Reading the interface of a minibinder against an MmcQ/YjbR family protein

The target, an MmcQ/YjbR family DNA-binding protein from Enterococcaceae: MKDKIQYLKEEANKWPGATVVYREDWDCDYFGIEKKCFCMLGTNKAGDWVMTVKGDPEENEVLREQYPDVVPGYYANKTHWNSFLLENSSFTEEQLATFLRTSYVLVLGKLPKKLQLKYK

The starting binder, 64 residues long: SIEEIIETIEKLRRAAEGFKEELKEVAAHPNDDDAREKFEIAFGILKFYSDKLMDRLKELIANL

In silico complex, binder last:
Amino acid sequence: MKDKIQYLKEEANKWPGATVVYREDWDCDYFGIEKKCFCMLGTNKAGDWVMTVKGDPEENEVLREQYPDVVPGYYANKTHWNSFLLENSSFTEEQLATFLRTSYVLVLGKLPKKLQLKYK
Amino acid sequence: SIEEIIETIEKLRRAAEGFKEELKEVAAHPNDDDAREKFEIAFGILKFYSDKLMDRLKELIANL
């Protein structure tokens, strides 16, 4: 688990404008671009590690239907956010990083155009 | 354990501080989707640690 967490953080840090910082008030690693969140990486009530990311609402529903380890976003809007349970995940590290990248791209695409071009 | 209860109290305190700041942001910018989203997240985390503390305290009292 520790290596999977480190891998996801290292991958996101490579992306233009992406930052990963621990937020004590949210008790999670906060992944952001221009102060907008694209991932929360932390633990659920059971203490299991969870990657919570944005996705397309229709795709979010499809993933939840197909995979028991994909659930509606914990502390966040259930339409736009999915939580990926990392314990016994259905996905490889590379696949998880792809979901993380998708979230980054979605949030980047909602920034003002000038900022989008800055991080192309 | 007592240490776990104290740790949960500290996390609840930090969650409440963060919630206060997000509440100020959403009040100042009621039509900002990002401010609303962060406020909802902060509320969820506040509730989580409040519930967790209550559960741990009930366990402590039951074992007195």

The site on the target combined nonpolar surface, from Trp26, Met40, Tyr75 and Ala76, with many charges. Glu24, Asp25 and Asp27 formed an acidic stretch around Trp26, while Arg23, Lys35, Lys36, Lys45 and Lys54 supplied positive charge. The binder's first helix formed salt bridges from Lys11, Arg14 and Glu22 to target Asp27, Glu24 and Arg23, respectively. Its second helix presented Glu37, Lys38, Ile41, Ile45, Phe48 and Tyr49.

All structures and outcomes here were computed, and none was measured in an experiment. Each mutant was built from, and compared with, the best design so far, called the incumbent.

Ile6 to Leu in the binder was predicted to be about on par with the incumbent. Neither side chain at this first-helix position made a lasting contact with the target, so the exchange of similar hydrophobic residues probably left the interface undisturbed. The starting design stayed in place.

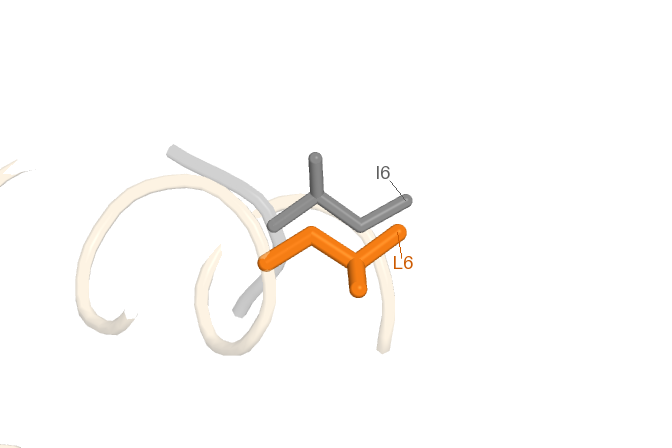
Binder Ile6 to Leu, with the old side chain gray and the new one orange; target residues, blue in close-ups, are too distant to appear here. The close-ups each come from a single predicted structure, whose polar contacts are dashed; some don't hold up in repeat predictions, and the text doesn't count them.

For the mutant carrying Glu22 to Val and Tyr49 to Arg, predicted affinity decreased. Glu22 had paired with target Arg23, and Tyr49 had rested against target Asp27 and hydrogen-bonded to it. The mutant could not be placed reliably on the target, so its contacts were unknown. Removing either the carboxylate or the aromatic ring could have been responsible.

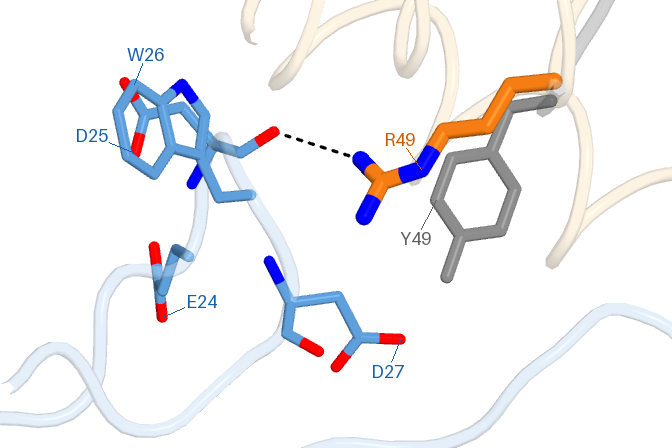
Binder Tyr49 to Arg, with target Glu24, Asp25, Trp26 and Asp27.

Ile45 to Met was evaluated next, and the result was modelled as a looser binder than the incumbent. Both residues lay against target Trp26 and Tyr75, so the contacts alone did not explain the loss. Possibly the branched, less flexible isoleucine fitted these rings more snugly.

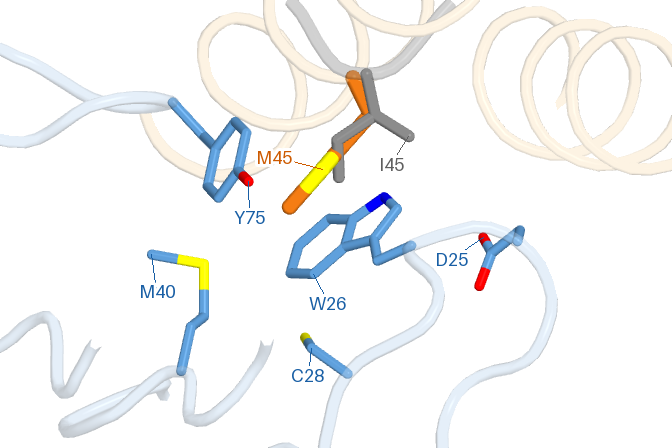
Binder Ile45 to Met, with target residues including Trp26, Met40 and Tyr75.

Arg14 to Gln with Ala15 to Lys gave what was expected to be a poorer binder. Gln14 made a hydrogen bond to target Glu24 in place of arginine's salt bridge and packing. Ala15 had only grazed target Asp25, whereas Lys15 leaned on it, hydrogen-bonded to the Glu24 backbone and paired with Asp27.

Elsewhere, binder Asp34 gained contact with target Lys36, but binder Lys11 lost its hold on Asp27 and binder Phe48 left target Asn44. The new lysine may simply have taken its neighbour's partner, a reminder that added contacts must be weighed against displaced ones.

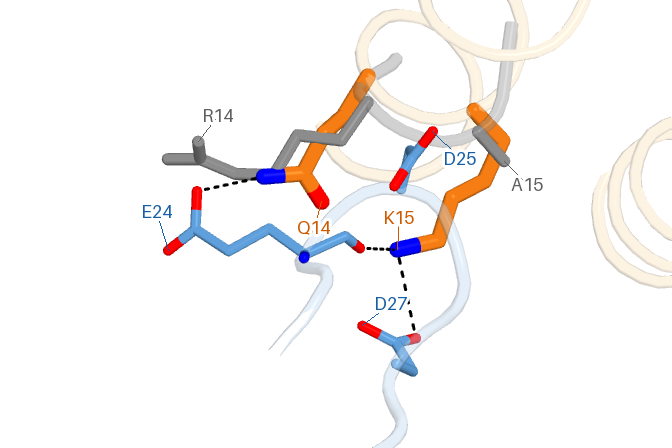
Binder Arg14 to Gln and Ala15 to Lys, with target Glu24, Asp25 and Asp27.

With Arg14 to Lys and Phe48 to Met, computed affinity increased greatly. Lys14 preserved the packing and salt bridge with target Glu24, and Met48 met the same target residues as the phenylalanine had: Asn44, Lys45 and Tyr75. The new feature was a salt bridge between binder Asp55 and target Lys45. A flexible methionine may have let this part of the second helix settle better, but neither mutation was tested alone, so the credit could not be divided. Both were carried forward in the new incumbent.

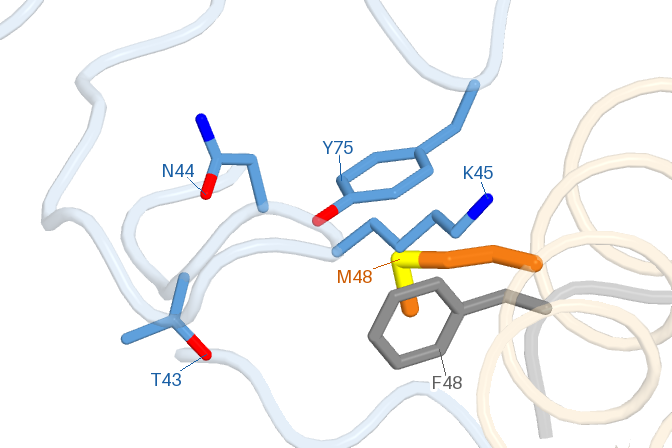
Binder Phe48 to Met, with target Thr43, Asn44, Lys45 and Tyr75.

When Lys11 to Tyr and Lys14 to Asn were evaluated together, the prediction was a far looser binder. The new residues still touched target Asp27 and Glu24, respectively, but neither could form the earlier salt bridge. This suggested that the acidic stretch needed positive charge opposite it, and that contact alone was a poor substitute.

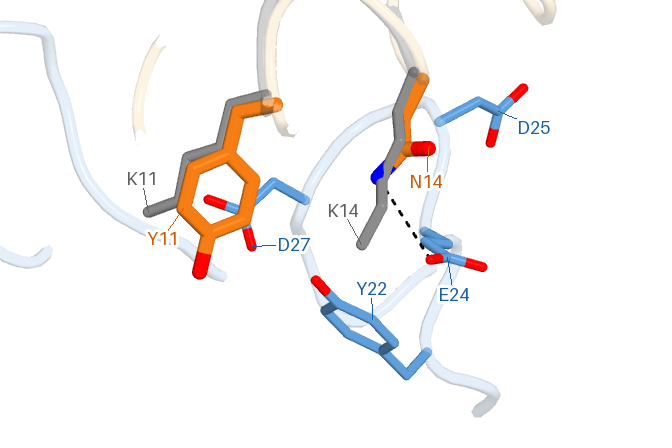
Binder Lys11 to Tyr and Lys14 to Asn, with target Tyr22, Glu24, Asp25 and Asp27.

Asp34 to Leu, early in the second helix, made for a much poorer predicted binder. The aspartate had only skimmed target Lys35 and Lys36, while leucine settled against Lys36. Charges attract without close contact, so the aspartate was plausibly helping near these lysines in a way that a hydrocarbon side chain could not.

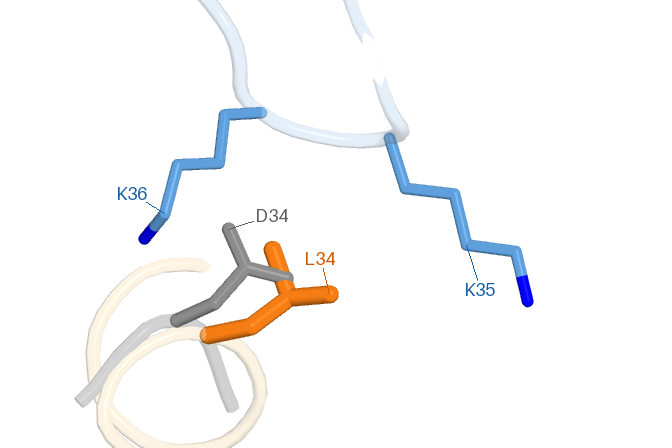
Binder Asp34 to Leu, with target Lys35 and Lys36.

In the mutant combining Lys38 to Gln and Met48 to Arg, modelled affinity fell sharply. Gln38 stayed against target Trp26, with a hydrogen bond to Tyr30 replacing lysine's bond to the Lys35 backbone. Arg48 kept contact with target Tyr75 but traded packing against Asn44 and Lys45 for hydrogen bonds to Thr43 and to the backbone of Thr43 and Asn44.

Binder Asp34 picked up contact with target Lys36, and the bridge from binder Asp55 to target Lys45 disappeared. A positive charge beside Lys45 may have been unfavorable, although the mutation at position 38 could also have contributed.

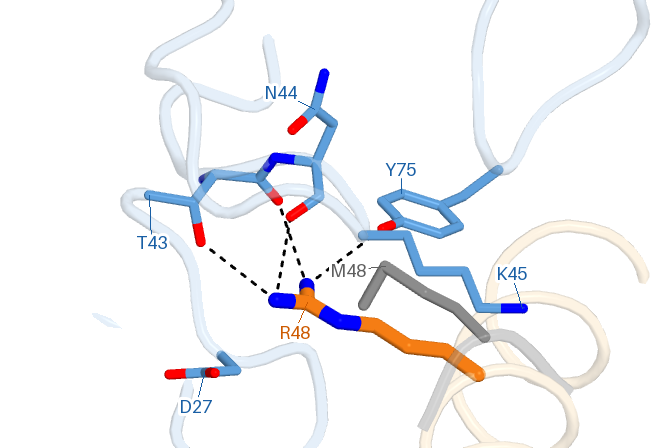
Binder Met48 to Arg, with target residues including Thr43, Asn44, Lys45 and Tyr75.

The pairing of Asp34 to Met with Glu37 to Pro was computed to bind far more loosely than the incumbent. Asp34 had sat near target Lys35 and Lys36, and Glu37 had bridged to target Lys54 while touching Trp81. No dependable arrangement of the complex emerged. Likely causes were the removal of acids facing lysines and the introduction of proline, which lacks the backbone amide hydrogen that a helix normally uses.

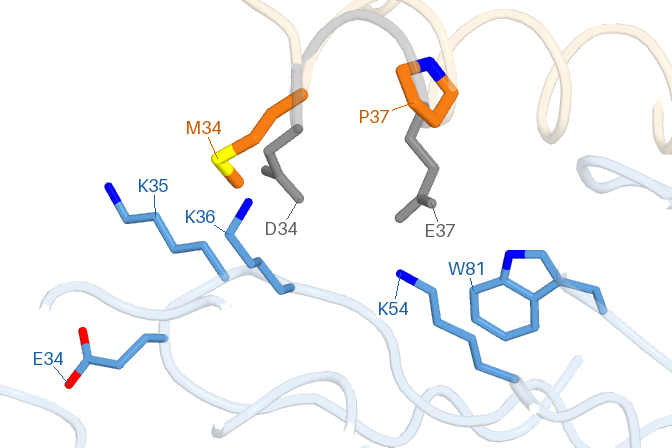
Binder Asp34 to Met and Glu37 to Pro, with target residues including Lys35, Lys36, Lys54 and Trp81.

Ala42 to Glu in the second helix was predicted to give a much poorer binder. Alanine had made only glancing contact with target Trp26, and the mutant's position on the target was too uncertain to interpret. A larger, charged side chain may have been hard to accommodate beside that ring.

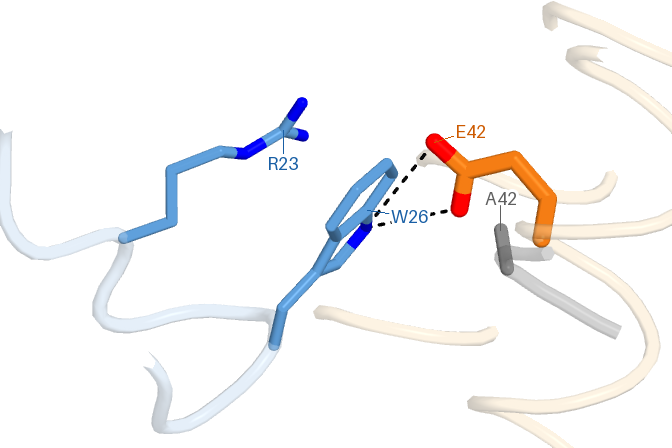
Binder Ala42 to Glu, with target Arg23 and Trp26.

For Ala42 to Leu, expected affinity also dropped steeply. Leucine reached target Asp25 and Trp26, but binder Glu22 lost its salt bridge to target Arg23. Since a charged and a hydrophobic replacement both fared badly, size seemed the common problem: alanine probably left room for the target loop.

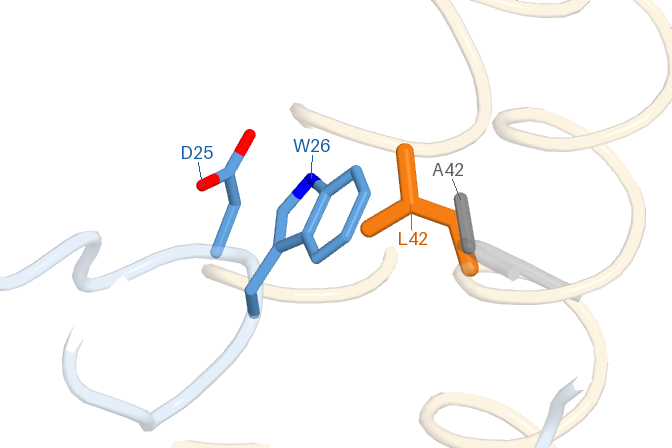
Binder Ala42 to Leu, with target Asp25 and Trp26.

Tyr49 to His, evaluated alone, yielded a looser binder in the prediction. Histidine remained against target Asp27 but lacked tyrosine's hydrogen bond to it, and a new contact between binder Asp51 and target Lys45 did not compensate. The longer reach of the tyrosine hydroxyl apparently suited this carboxylate.

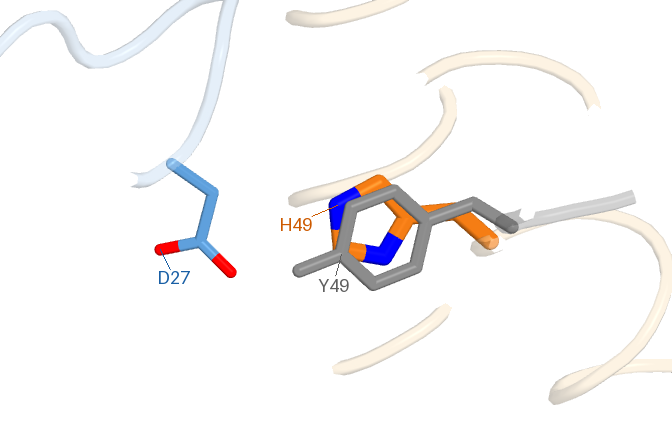
Binder Tyr49 to His, with target Asp27.

Lys14 to Asn with Asp34 to Val was modelled as a poorer binder than the incumbent. Asn14 still touched target Glu24, with a hydrogen bond instead of a salt bridge, and Val34 made closer contact with target Lys36 than aspartate had. Binder Lys38 also came near target Arg23, a potentially repulsive pairing. Each mutation removed a complementary charge, so either could have caused the decline.

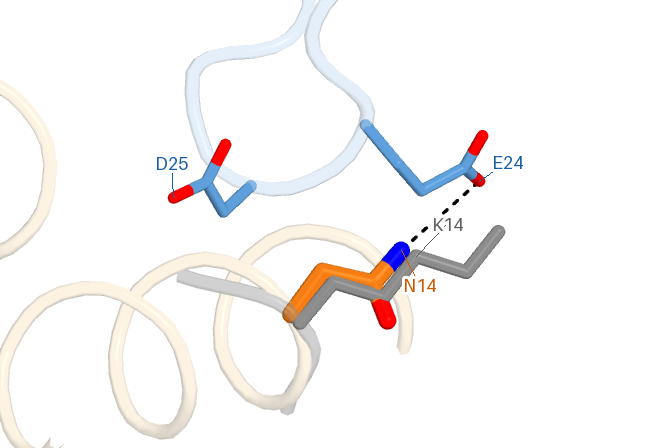
Binder Lys14 to Asn, with target Glu24 and Asp25.

With Lys38 to His, predicted affinity increased. Histidine gave up the hydrogen bond to the backbone of target Lys35, kept contact with Trp26, and both lay against Tyr30 and hydrogen-bonded to it. Binder Asp34 also came into contact with target Lys36. A compact polar ring probably suited this aromatic pair, and a mostly neutral residue may have been easier to place near target Arg23. This mutant became the incumbent, adding His38 to Lys14 and Met48.

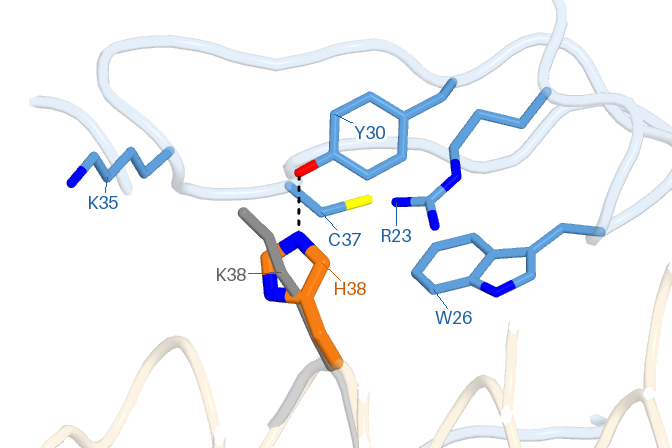
Binder Lys38 to His, with target residues including Arg23, Trp26, Tyr30 and Lys35.

Glu37 to Pro was then evaluated by itself, and the computed result was a far looser binder. The salt bridge to target Lys54 vanished, proline found no consistent partner, and binder Met48 lost touch with target Asn44. This mutation was therefore damaging without any change at position 34, though lost charge could not be distinguished from a distorted helix.

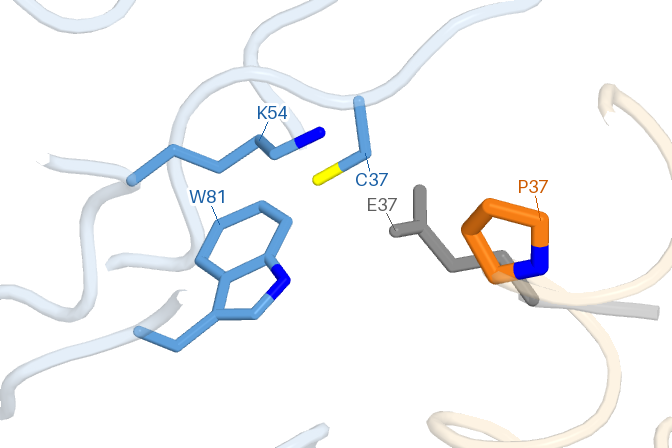
Binder Glu37 to Pro, with target Cys37, Lys54 and Trp81.

Ile41 to Val with Tyr49 to Leu was expected to bind more poorly than the incumbent. Valine retained isoleucine's contacts with target Trp26, Met40 and Ala76 and added Tyr75. Leu49 no longer engaged the target, forfeiting tyrosine's packing and hydrogen bond at Asp27, and binder Met48 slipped away from target Asn44. The contacts pointed toward position 49, but a cost from the smaller valine could not be excluded.

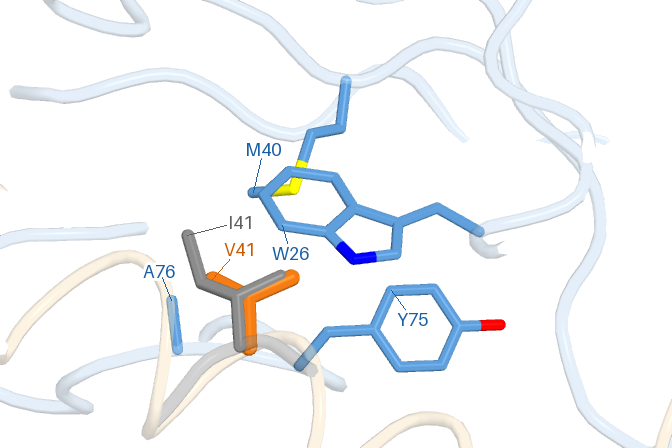
Binder Ile41 to Val, with target Trp26, Met40, Tyr75 and Ala76.

The best design overall carried Arg14 to Lys, Lys38 to His and Phe48 to Met, and was predicted to bind far better than the start, with a confidently modelled interface.

Its sequence: SIEEIIETIEKLRKAAEGFKEELKEVAAHPNDDDAREHFEIAFGILKMYSDKLMDRLKELIANL

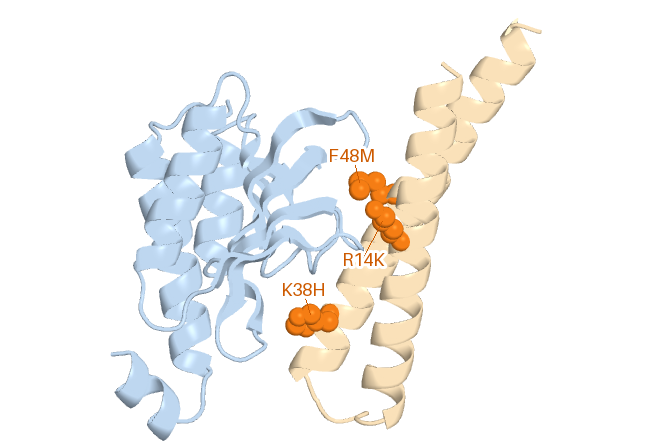
The whole final complex, with the target pale blue, the binder pale orange and the side chains that differ from the start as orange spheres.

Against this target, the predictions favored a hydrophobic centre on the binder's second helix: Ile41 against target Trp26, Met40 and Ala76, Ile45 against Trp26 and Tyr75, and Met48 against Asn44, Lys45 and Tyr75, with methionine's benefit seen only alongside Lys14. On either side they favored rings that could both pack and hydrogen-bond, namely binder His38 at target Tyr30 and binder Tyr49 at target Asp27.

Around that centre, the predictions favored complementary charge. Binder Lys11 and Lys14 paired with target Asp27 and Glu24, while binder Glu22, Asp34, Glu37 and Asp55 formed salt bridges in the final design with target Arg23, Lys36, Lys54 and Lys45, respectively. The changes to avoid were enlarging binder Ala42, placing proline at position 37, exchanging Ile45 for methionine and giving up the hydrogen bond of Tyr49, with arginine at 48 also suspect. Every mutant that neutralized binder position 11, 14, 22, 34 or 37 was predicted to bind less well, even when it gained contacts.